Shaping a nanobody to fit RecX

A phenylalanine sits on one helix of our target, with leucines and a second phenylalanine nearby and polar side chains around the rim. That ring is our landmark on the regulatory protein RecX from Ligilactobacillus agilis, and our binder is a nanobody of 124 residues. Every structure here is computed, and every verdict rests on a predicted interface rather than a measured affinity.

Here is the target, possibly one domain of the protein: MQGDARKGAIEEYAARQSAYARQEERVKTIKGLVKLNFTKEQIIDFLTQNLNLSQQEADNAYNQAMATA

And here is the starting nanobody: QVQLQESGGGLVQAGGSLRLSCAASGRTDSVNAMGWFRQAPGKEREFVAAVFWKSGSAYYADSVKGRFTISRDNAKNTVFLQMNSLKPEDTAVYYCAGLGSGFFFGEADKYDYWGKGTQVTVSS

Folding the sequences together gives this model.
């Protein structure tokens, strides 16, 4: 039981770190594409086609990246 | 682990066309996207075009949109850059590059594999 609880906590920590890494990479990618003059529509298309995001998820990711300056 | 070799460069008059090829070998299943970059004397290497293996989606720098087309051979590990309506400003060494991880195709520092380059010279 104690070993199972430790394993669960380690797995939760790893999952949180993976989520943060994915978000950070996503933000960097979106900002880089804006710097290269891709439009929002082109960036949304990229996110849905290559990162397997839904339209809504891509819209949210774009807005979040732009909000973090 | 991935070797890239460009071919098809040369001298062409303005308004003309060239088709560059990039043959990939080795562990090519580890590549997310293939891209073309170019570098003119005294300038930094700049993004030209990229294509993602899985989706087939292609992306272009503003300076080449409508004139250049990136494509891949379905049966081979080969990527092409069809360059039409060439201008003297397109004169550069063109490099094929492979993006092994991540998704930001527009920055040279993100690419893990590079060819040796092929010279394209466009005369007026």
């Amino acid at each position: 039981m104690q070993g199972d609880a430790r394993k669960g906590a380690i797995e939760e920590y790893a999952a949180r770190q993976s989520a943060y890494a994915r978000q950070e990479e996503r933000v960097k990618t979106i900002k880089g594409l804006v710097k290269l003059n891709f439009t929002k529509e082109q960036i949304i298309d990229f996110l849905t086609q290559n990162l397997n995001l839904s339209q809504q998820e891509a819209d949210n990711a774009y807005n979040q990246a732009m909000a973090t300056a | 682990q991935v070797q890239l070799q460009e071919s098809g460069g040369g001298l062409v008059q303005a308004g003309g066309s060239l088709r560059l090829s990039c043959a990939a070998s080795g562990r090519t299943d580890s590549v997310n996207a293939m891209g073309w970059f170019r570098q003119a004397p005294g300038k930094e290497r700049e993004f030209v075009a990229a294509v993602f293996w899985k989706s087939g989606s292609a992306y272009y720098a503003d300076s080449v949109k409508g004139r250049f087309t990136i494509s891949r051979d379905n049966a081979k590990n080969t990527v092409f850059l069809q360059m039409n309506s060439l201008k003297p400003e397109d004169t550069a060494v063109y490099y094929c590059a492979g993006l092994g991880s991540g998704f930001f195709f527009g920055e040279a520092d993100k690419y893990d594999y590079w060819g040796k380059g092929t010279q394209v010279t466009v005369s007026s």

We number straight along each chain, without an antibody numbering scheme. The landmark is the target's F46. Around it, E25, K28, T29, G32, L33, L36, Q49, N50 and L51 lie in helices, while N37 and F38 lie in a loop. The nanobody meets them with its CDR2 and CDR3 loops. Substitutions are always in the binder, and each step is judged against the current lead, the best design so far.

We begin in CDR2, with F to N at position 52 and S to N at position 57. F52 rests against the target's F46 and N50, and S57 hydrogen bonds to its Q49. When the two asparagines are introduced, the predicted complex is far weaker, and the binder finds no reliable placement. Losing a ring beside F46 is a plausible cause, but we cannot separate the substitutions. We keep the starting design.

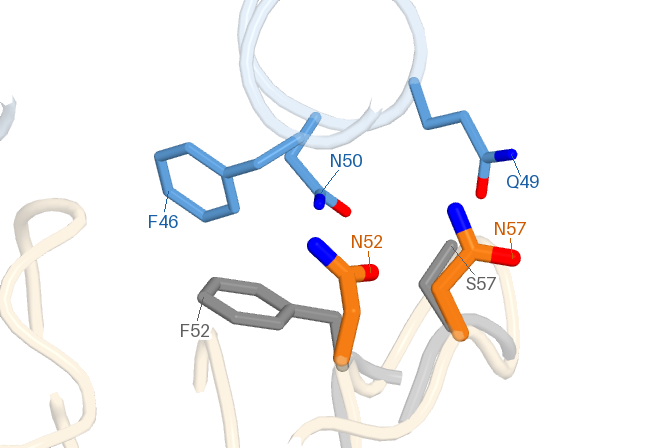
F to N at 52 and S to N at 57, overlaid on the earlier pose near F46, Q49 and N50, with old side chains gray, new ones orange and target residues blue. Dashes in these pictures mark polar contacts in a single prediction; the text follows the consensus of the predictions, so the two can differ.

Step two moves to CDR3, with F to W at position 103 and K to E at position 110. F103 touches the target's F46, N50 and L51, while K110 has no steady partner. The binding outlook is likely positive. W103 keeps N50 and L51 and makes a backbone hydrogen bond to E25. E110 lies against the target's K28 and forms a salt bridge, though it also approaches the like charge of E25. The charge pairing may well help, but the credit belongs to both substitutions together, and both enter the current lead.

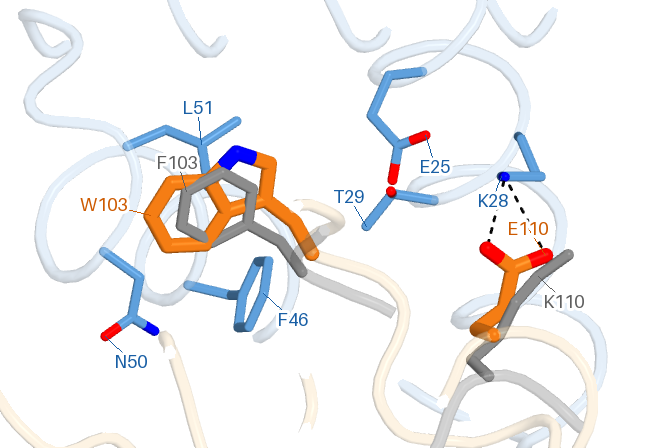
F to W at 103 and K to E at 110, with the target's E25, K28, T29, F46, N50 and L51.

Next comes F to L at position 105, where the ring nestles among the target's L33, F38 and F46. Our computation predicts much weaker binding, with no trustworthy pose, so the lead stands. Leucine is hydrophobic too, which suggests that this spot needs something more, perhaps a broad, flat ring to meet two target phenylalanines.

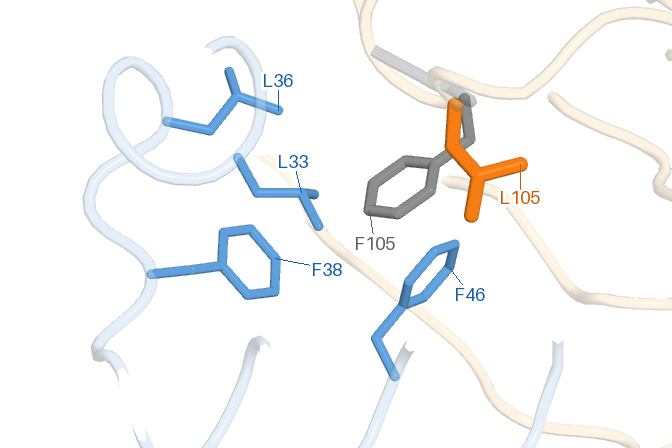
F to L at 105, overlaid on the earlier pose beside the target's L33, L36, F38 and F46.

Step four is W to I at position 103. The tryptophan touches the target's N50 and L51 and bonds through its backbone to E25. If isoleucine goes in, binding is expected to stay about flat. I103 keeps the backbone bond and leans on E25, T29 and L51, while the binder's E110 stops packing against K28. This position apparently accepts more than one hydrophobic shape. With no gain, we keep tryptophan.

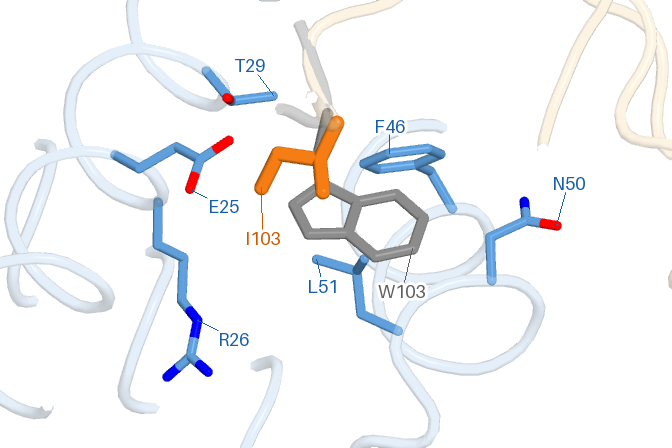
W to I at 103, with the target's E25, R26, T29, F46, N50 and L51.

Now take F to R at position 105, replacing the ring that contacts the target's L33, F38 and F46. If this substitution is made, binding is likely to be far poorer. No convincing complex emerges, and we discard the variant. Arginine can stack on aromatic rings, but burying its charge among nonpolar residues is probably costly, and like leucine it lacks phenylalanine's shape.

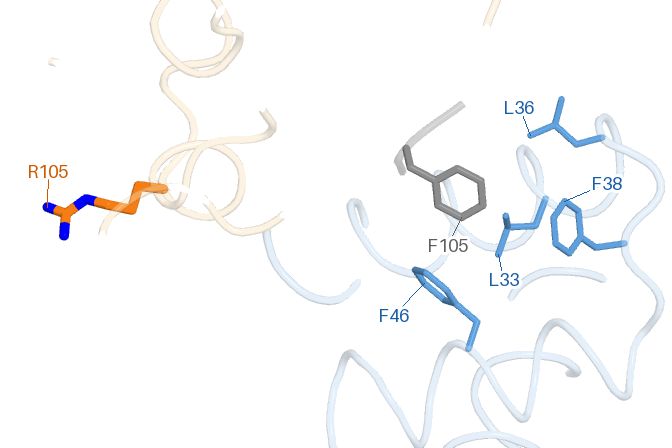
F to R at 105, overlaid on the earlier pose beside the target's L33, L36, F38 and F46.

Step six is F to Y at position 104, whose ring lies along the target's T29, G32, L33 and L36. With tyrosine introduced, the modelled complex is tighter. Y104 packs against G32 and L36 and hydrogen bonds to the backbone of G32, while the neighbouring F105 gains contact with L36. Glycine leaves a helix backbone exposed, so a ring carrying a hydroxyl can plausibly both lie close and bond there. Tyrosine joins the current lead.

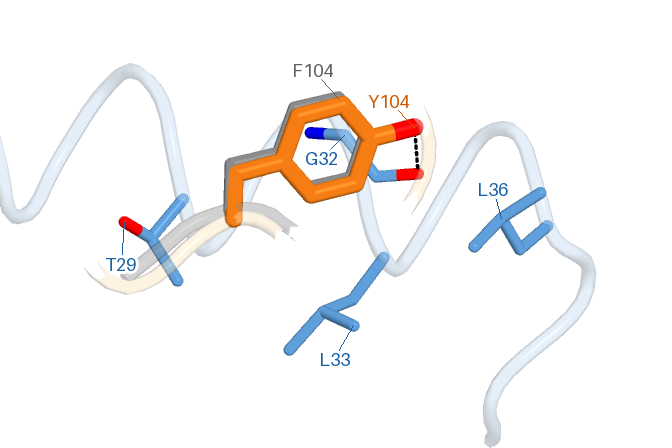
F to Y at 104, with the target's T29, G32, L33 and L36.

We then pair K to R at position 54 with W to G at position 103. K54, in CDR2, only grazes the target's N52, while W103 has its contacts with N50 and L51 and its backbone bond to E25. The predicted outlook for binding is negative. R54 gains a hydrogen bond to N52, and G103 and Y104 make backbone bonds to T29, but the packing at 103 is gone. Those bonds may not repay the loss of a hydrophobic side chain, although neither substitution is tested alone. Neither is kept.

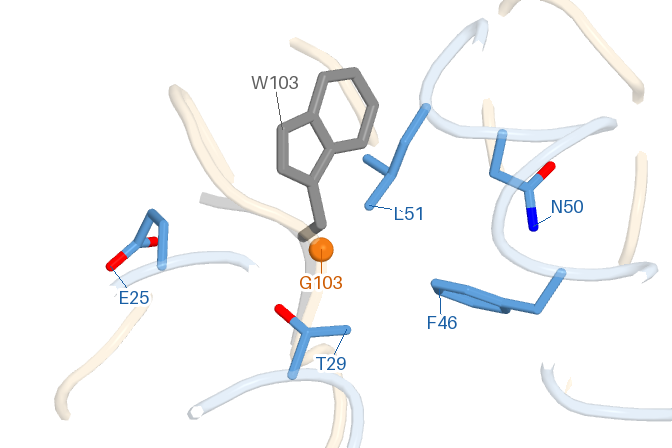
W to G at 103, with the target's E25, T29, F46, N50 and L51.

Step eight combines K to R at position 54 with Y to S at position 104. The lysine brushes the target's N52, and the tyrosine covers G32 and L36 and bonds to the G32 backbone. Our screen predicts essentially unchanged binding. R54 just skims N52, and S104 makes only faint contact with E25, K28 and T29. Elsewhere, the binder's Y59 bonds to Q49, its D62 bonds to N37, W103 reaches T29, and E110 is no longer close to E25. These adjustments may offset the missing ring. The lead stays as it is.

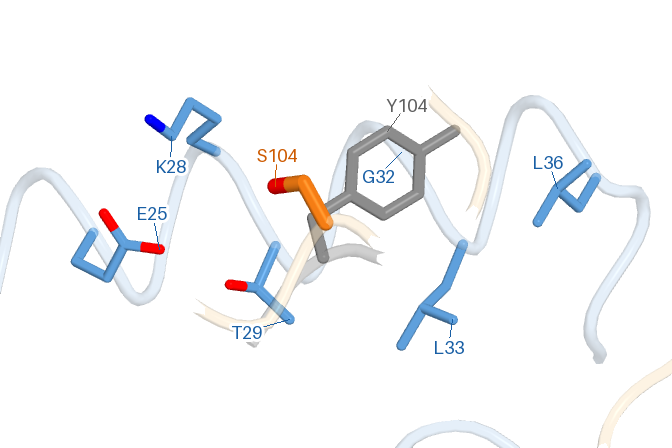
Y to S at 104, with the target's E25, K28, T29, G32, L33 and L36.

Next we have L to I at position 99 and F to L at position 105, both in CDR3. L99 has no lasting target contact, while F105 now touches L33, L36, F38 and F46. If both are applied, predicted binding drops sharply. The model cannot settle on a pose, and we drop the pair. Leucine at 105 has already done this alone, so it is the likelier cause, and isoleucine at 99 offers no rescue.

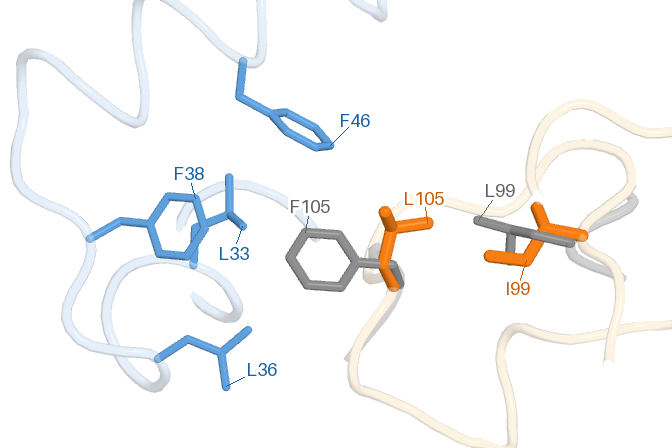
F to L at 105 and L to I at 99, overlaid on the earlier pose with the target's L33, L36, F38 and F46.

Step ten is W to F at position 103, with E to G at position 107 in the same loop. W103 contacts the target's E25, N50 and L51, and E107 has no steady partner. If these are made, binding is likely to be better. F103 keeps the backbone bond to E25 and packs against F46 and L51, while G107 makes no steady contact either. The binder's framework residue D62 bonds to N37, Y104 gains L33, and F105 lets go of L36. The smaller ring may fit better, or glycine may let the loop relax; we cannot tell which. Both pass into the current lead.

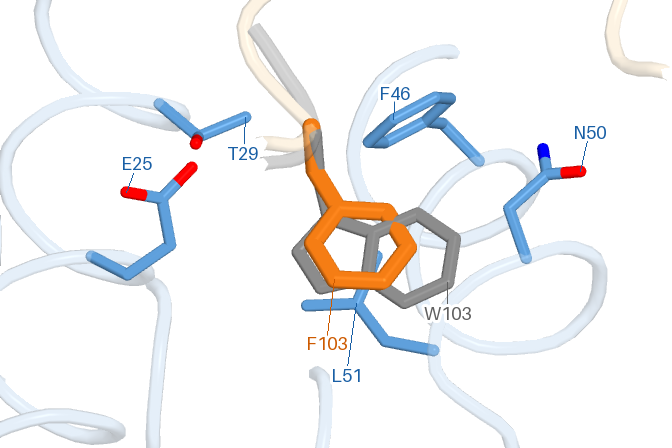
W to F at 103, with the target's E25, T29, F46, N50 and L51.

Back in CDR2, we change S to D at position 55, where serine hydrogen bonds to the target's N50. When aspartate is introduced, the computed complex is weaker. D55 only brushes Q49 and N50, and the binder's D62 loses its bond to N37. A small neutral hydroxyl, able to donate or accept a hydrogen bond, seems to suit this rim better than a carboxylate. Serine stays.

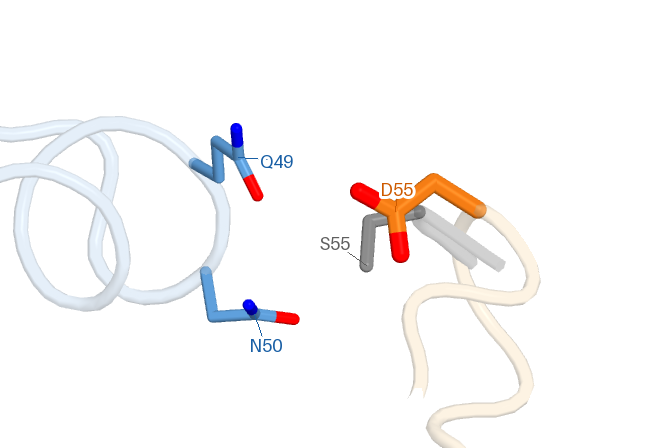
S to D at 55, with the target's Q49 and N50.

Step twelve puts F to L at position 105 into the current lead, where the ring touches the target's L33, F38 and F46. The predicted outlook is strongly negative, with no dependable pose. The changes around it in CDR3 have apparently not relaxed the need for this ring, and we retain it.

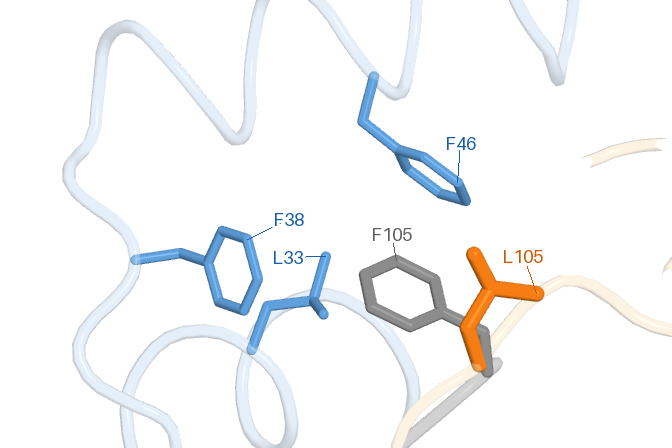
F to L at 105, overlaid on the earlier pose beside the target's L33, F38 and F46.

Now consider F to Y at position 52 with Y to Q at position 104. F52 meets the target's F46 and N50, while Y104 spans T29, G32, L33 and L36 and bonds to the G32 backbone. The screen predicts far weaker binding and yields no credible placement. A hydroxyl might crowd position 52, or glutamine might sit poorly against the leucines. Since serine at 104 is tolerated in an earlier pair, we cannot simply blame the lost ring. Neither substitution goes forward.

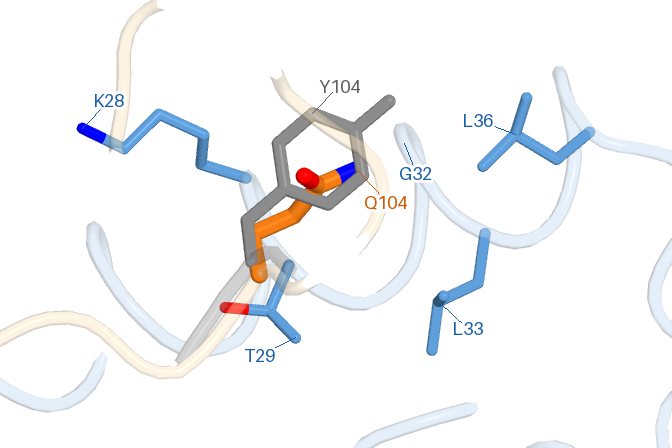
Y to Q at 104, with the target's K28, T29, G32, L33 and L36.

Step fourteen brings F to L at position 103 and Y to D at position 104. F103 contacts the target's F46, L51 and E25, and Y104 covers the stretch from T29 to L36. If both are applied, binding is expected to fall steeply. No pose is reliable, and the lead is unchanged. Two neighbouring rings disappear and a charge arrives where a ring met leucines, and either could contribute.

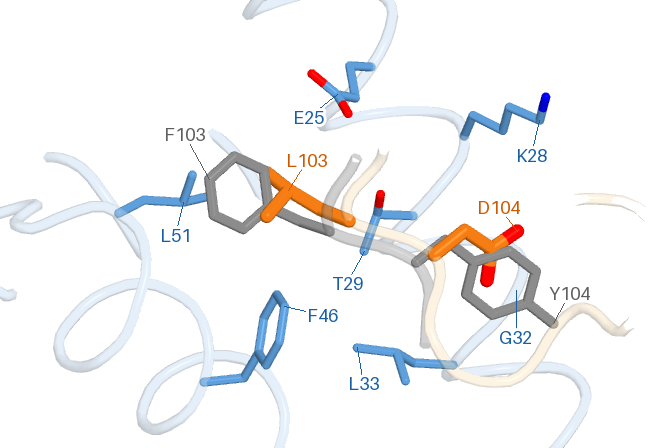
F to L at 103 and Y to D at 104, with the target's E25, K28, T29, G32, L33, F46 and L51.

Next is F to L at both position 52 and position 103. Both rings touch the target's F46, with F52 also reaching N50, and F103 reaching L51 and E25. If the two leucines go in, binding is likely to be much poorer. Yet L52 still meets F46 and N50, and L103 meets F46, N50 and L51. The backbone bond to E25 is lost, as is the contact of the binder's Y104 with L33. That hardly explains so large a drop, though leucines may touch the same partners less snugly. We keep both rings.

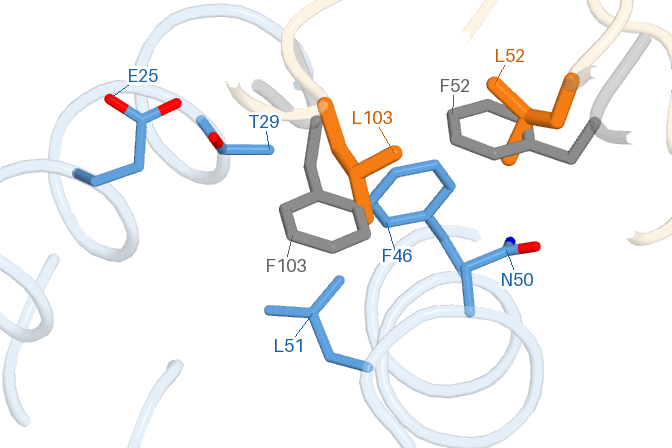
F to L at 103 and at 52, with the target's E25, T29, F46, N50 and L51.

Step sixteen joins F to L at position 52 with G to R at position 106. F52 lies against the target's F46 and N50, and G106, in CDR3, just grazes L36. When these are introduced, the predicted complex is far weaker, with no well-defined pose. Arginine may crowd the loop, or the missing ring at 52 may be responsible. We set the pair aside.

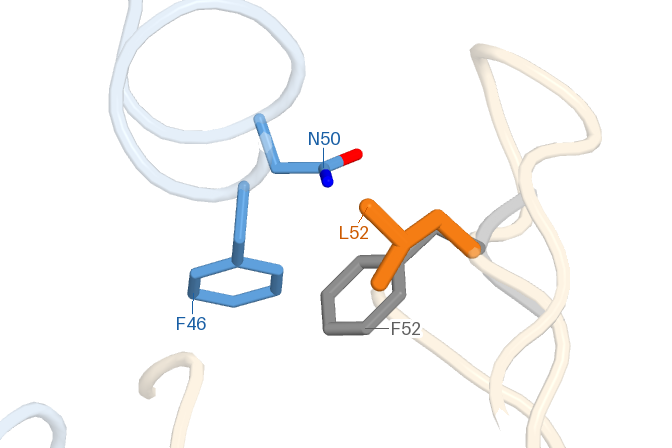
F to L at 52, overlaid on the earlier pose beside the target's F46 and N50.

We turn to Y to I at position 59 in CDR2. This tyrosine packs against the target's F38 and F46 and hydrogen bonds to N50. The binding outlook is, by prediction, strongly negative. The binder has no convincing placement, and tyrosine stays. Isoleucine offers neither an aromatic face nor a hydroxyl, so it probably fails at both jobs.

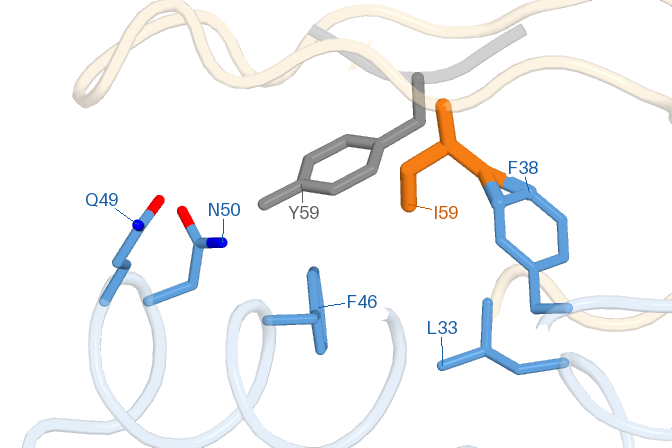
Y to I at 59, overlaid on the earlier pose with the target's L33, F38, F46, Q49 and N50.

The best design overall is the lead from step ten. It carries F to Y at 104, E to G at 107 and K to E at 110, with position 103 back at phenylalanine. It is predicted to bind far better than the start, although confidence in its interface is only moderate.

Here is its sequence: QVQLQESGGGLVQAGGSLRLSCAASGRTDSVNAMGWFRQAPGKEREFVAAVFWKSGSAYYADSVKGRFTISRDNAKNTVFLQMNSLKPEDTAVYYCAGLGSGFYFGGADEYDYWGKGTQVTVSS

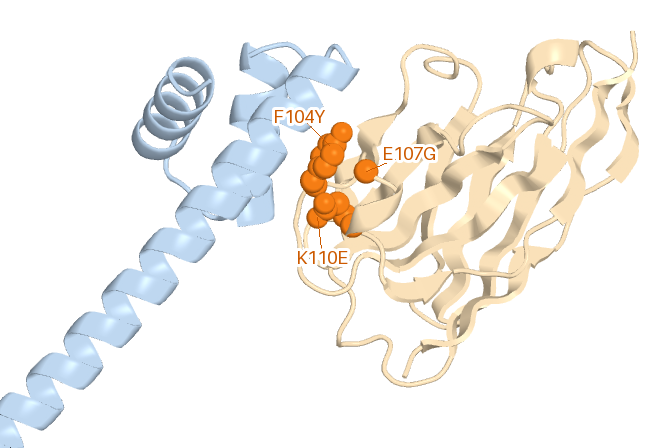
The final complex, with the target pale blue, the binder pale orange and the side chains that differ from the start as orange spheres.

So what does this target want? The predictions favor aromatic rings gathered around its F46. The clearest cases are the binder's F105, against L33 and F38, and Y59, which also bonds to N50. F52 looks important too, since every variant replacing it fares much worse, though each carries a second substitution. Position 103 favors a hydrophobic side chain near L51, with phenylalanine in the best design. At 104, tyrosine is preferred to phenylalanine beside G32, although serine is tolerated in one pairing.

At the rim, the predictions favor serine at 55 for N50, and the best design has D62 bonding to N37 and E110 pairing with K28. Both E110 and G107 are supported only in combination with other changes. The substitutions to avoid are leucine or arginine at 105, isoleucine at 59 and aspartate at 55, and more tentatively any replacement at 52, glycine or leucine at 103, glutamine or aspartate at 104, and arginine at 106.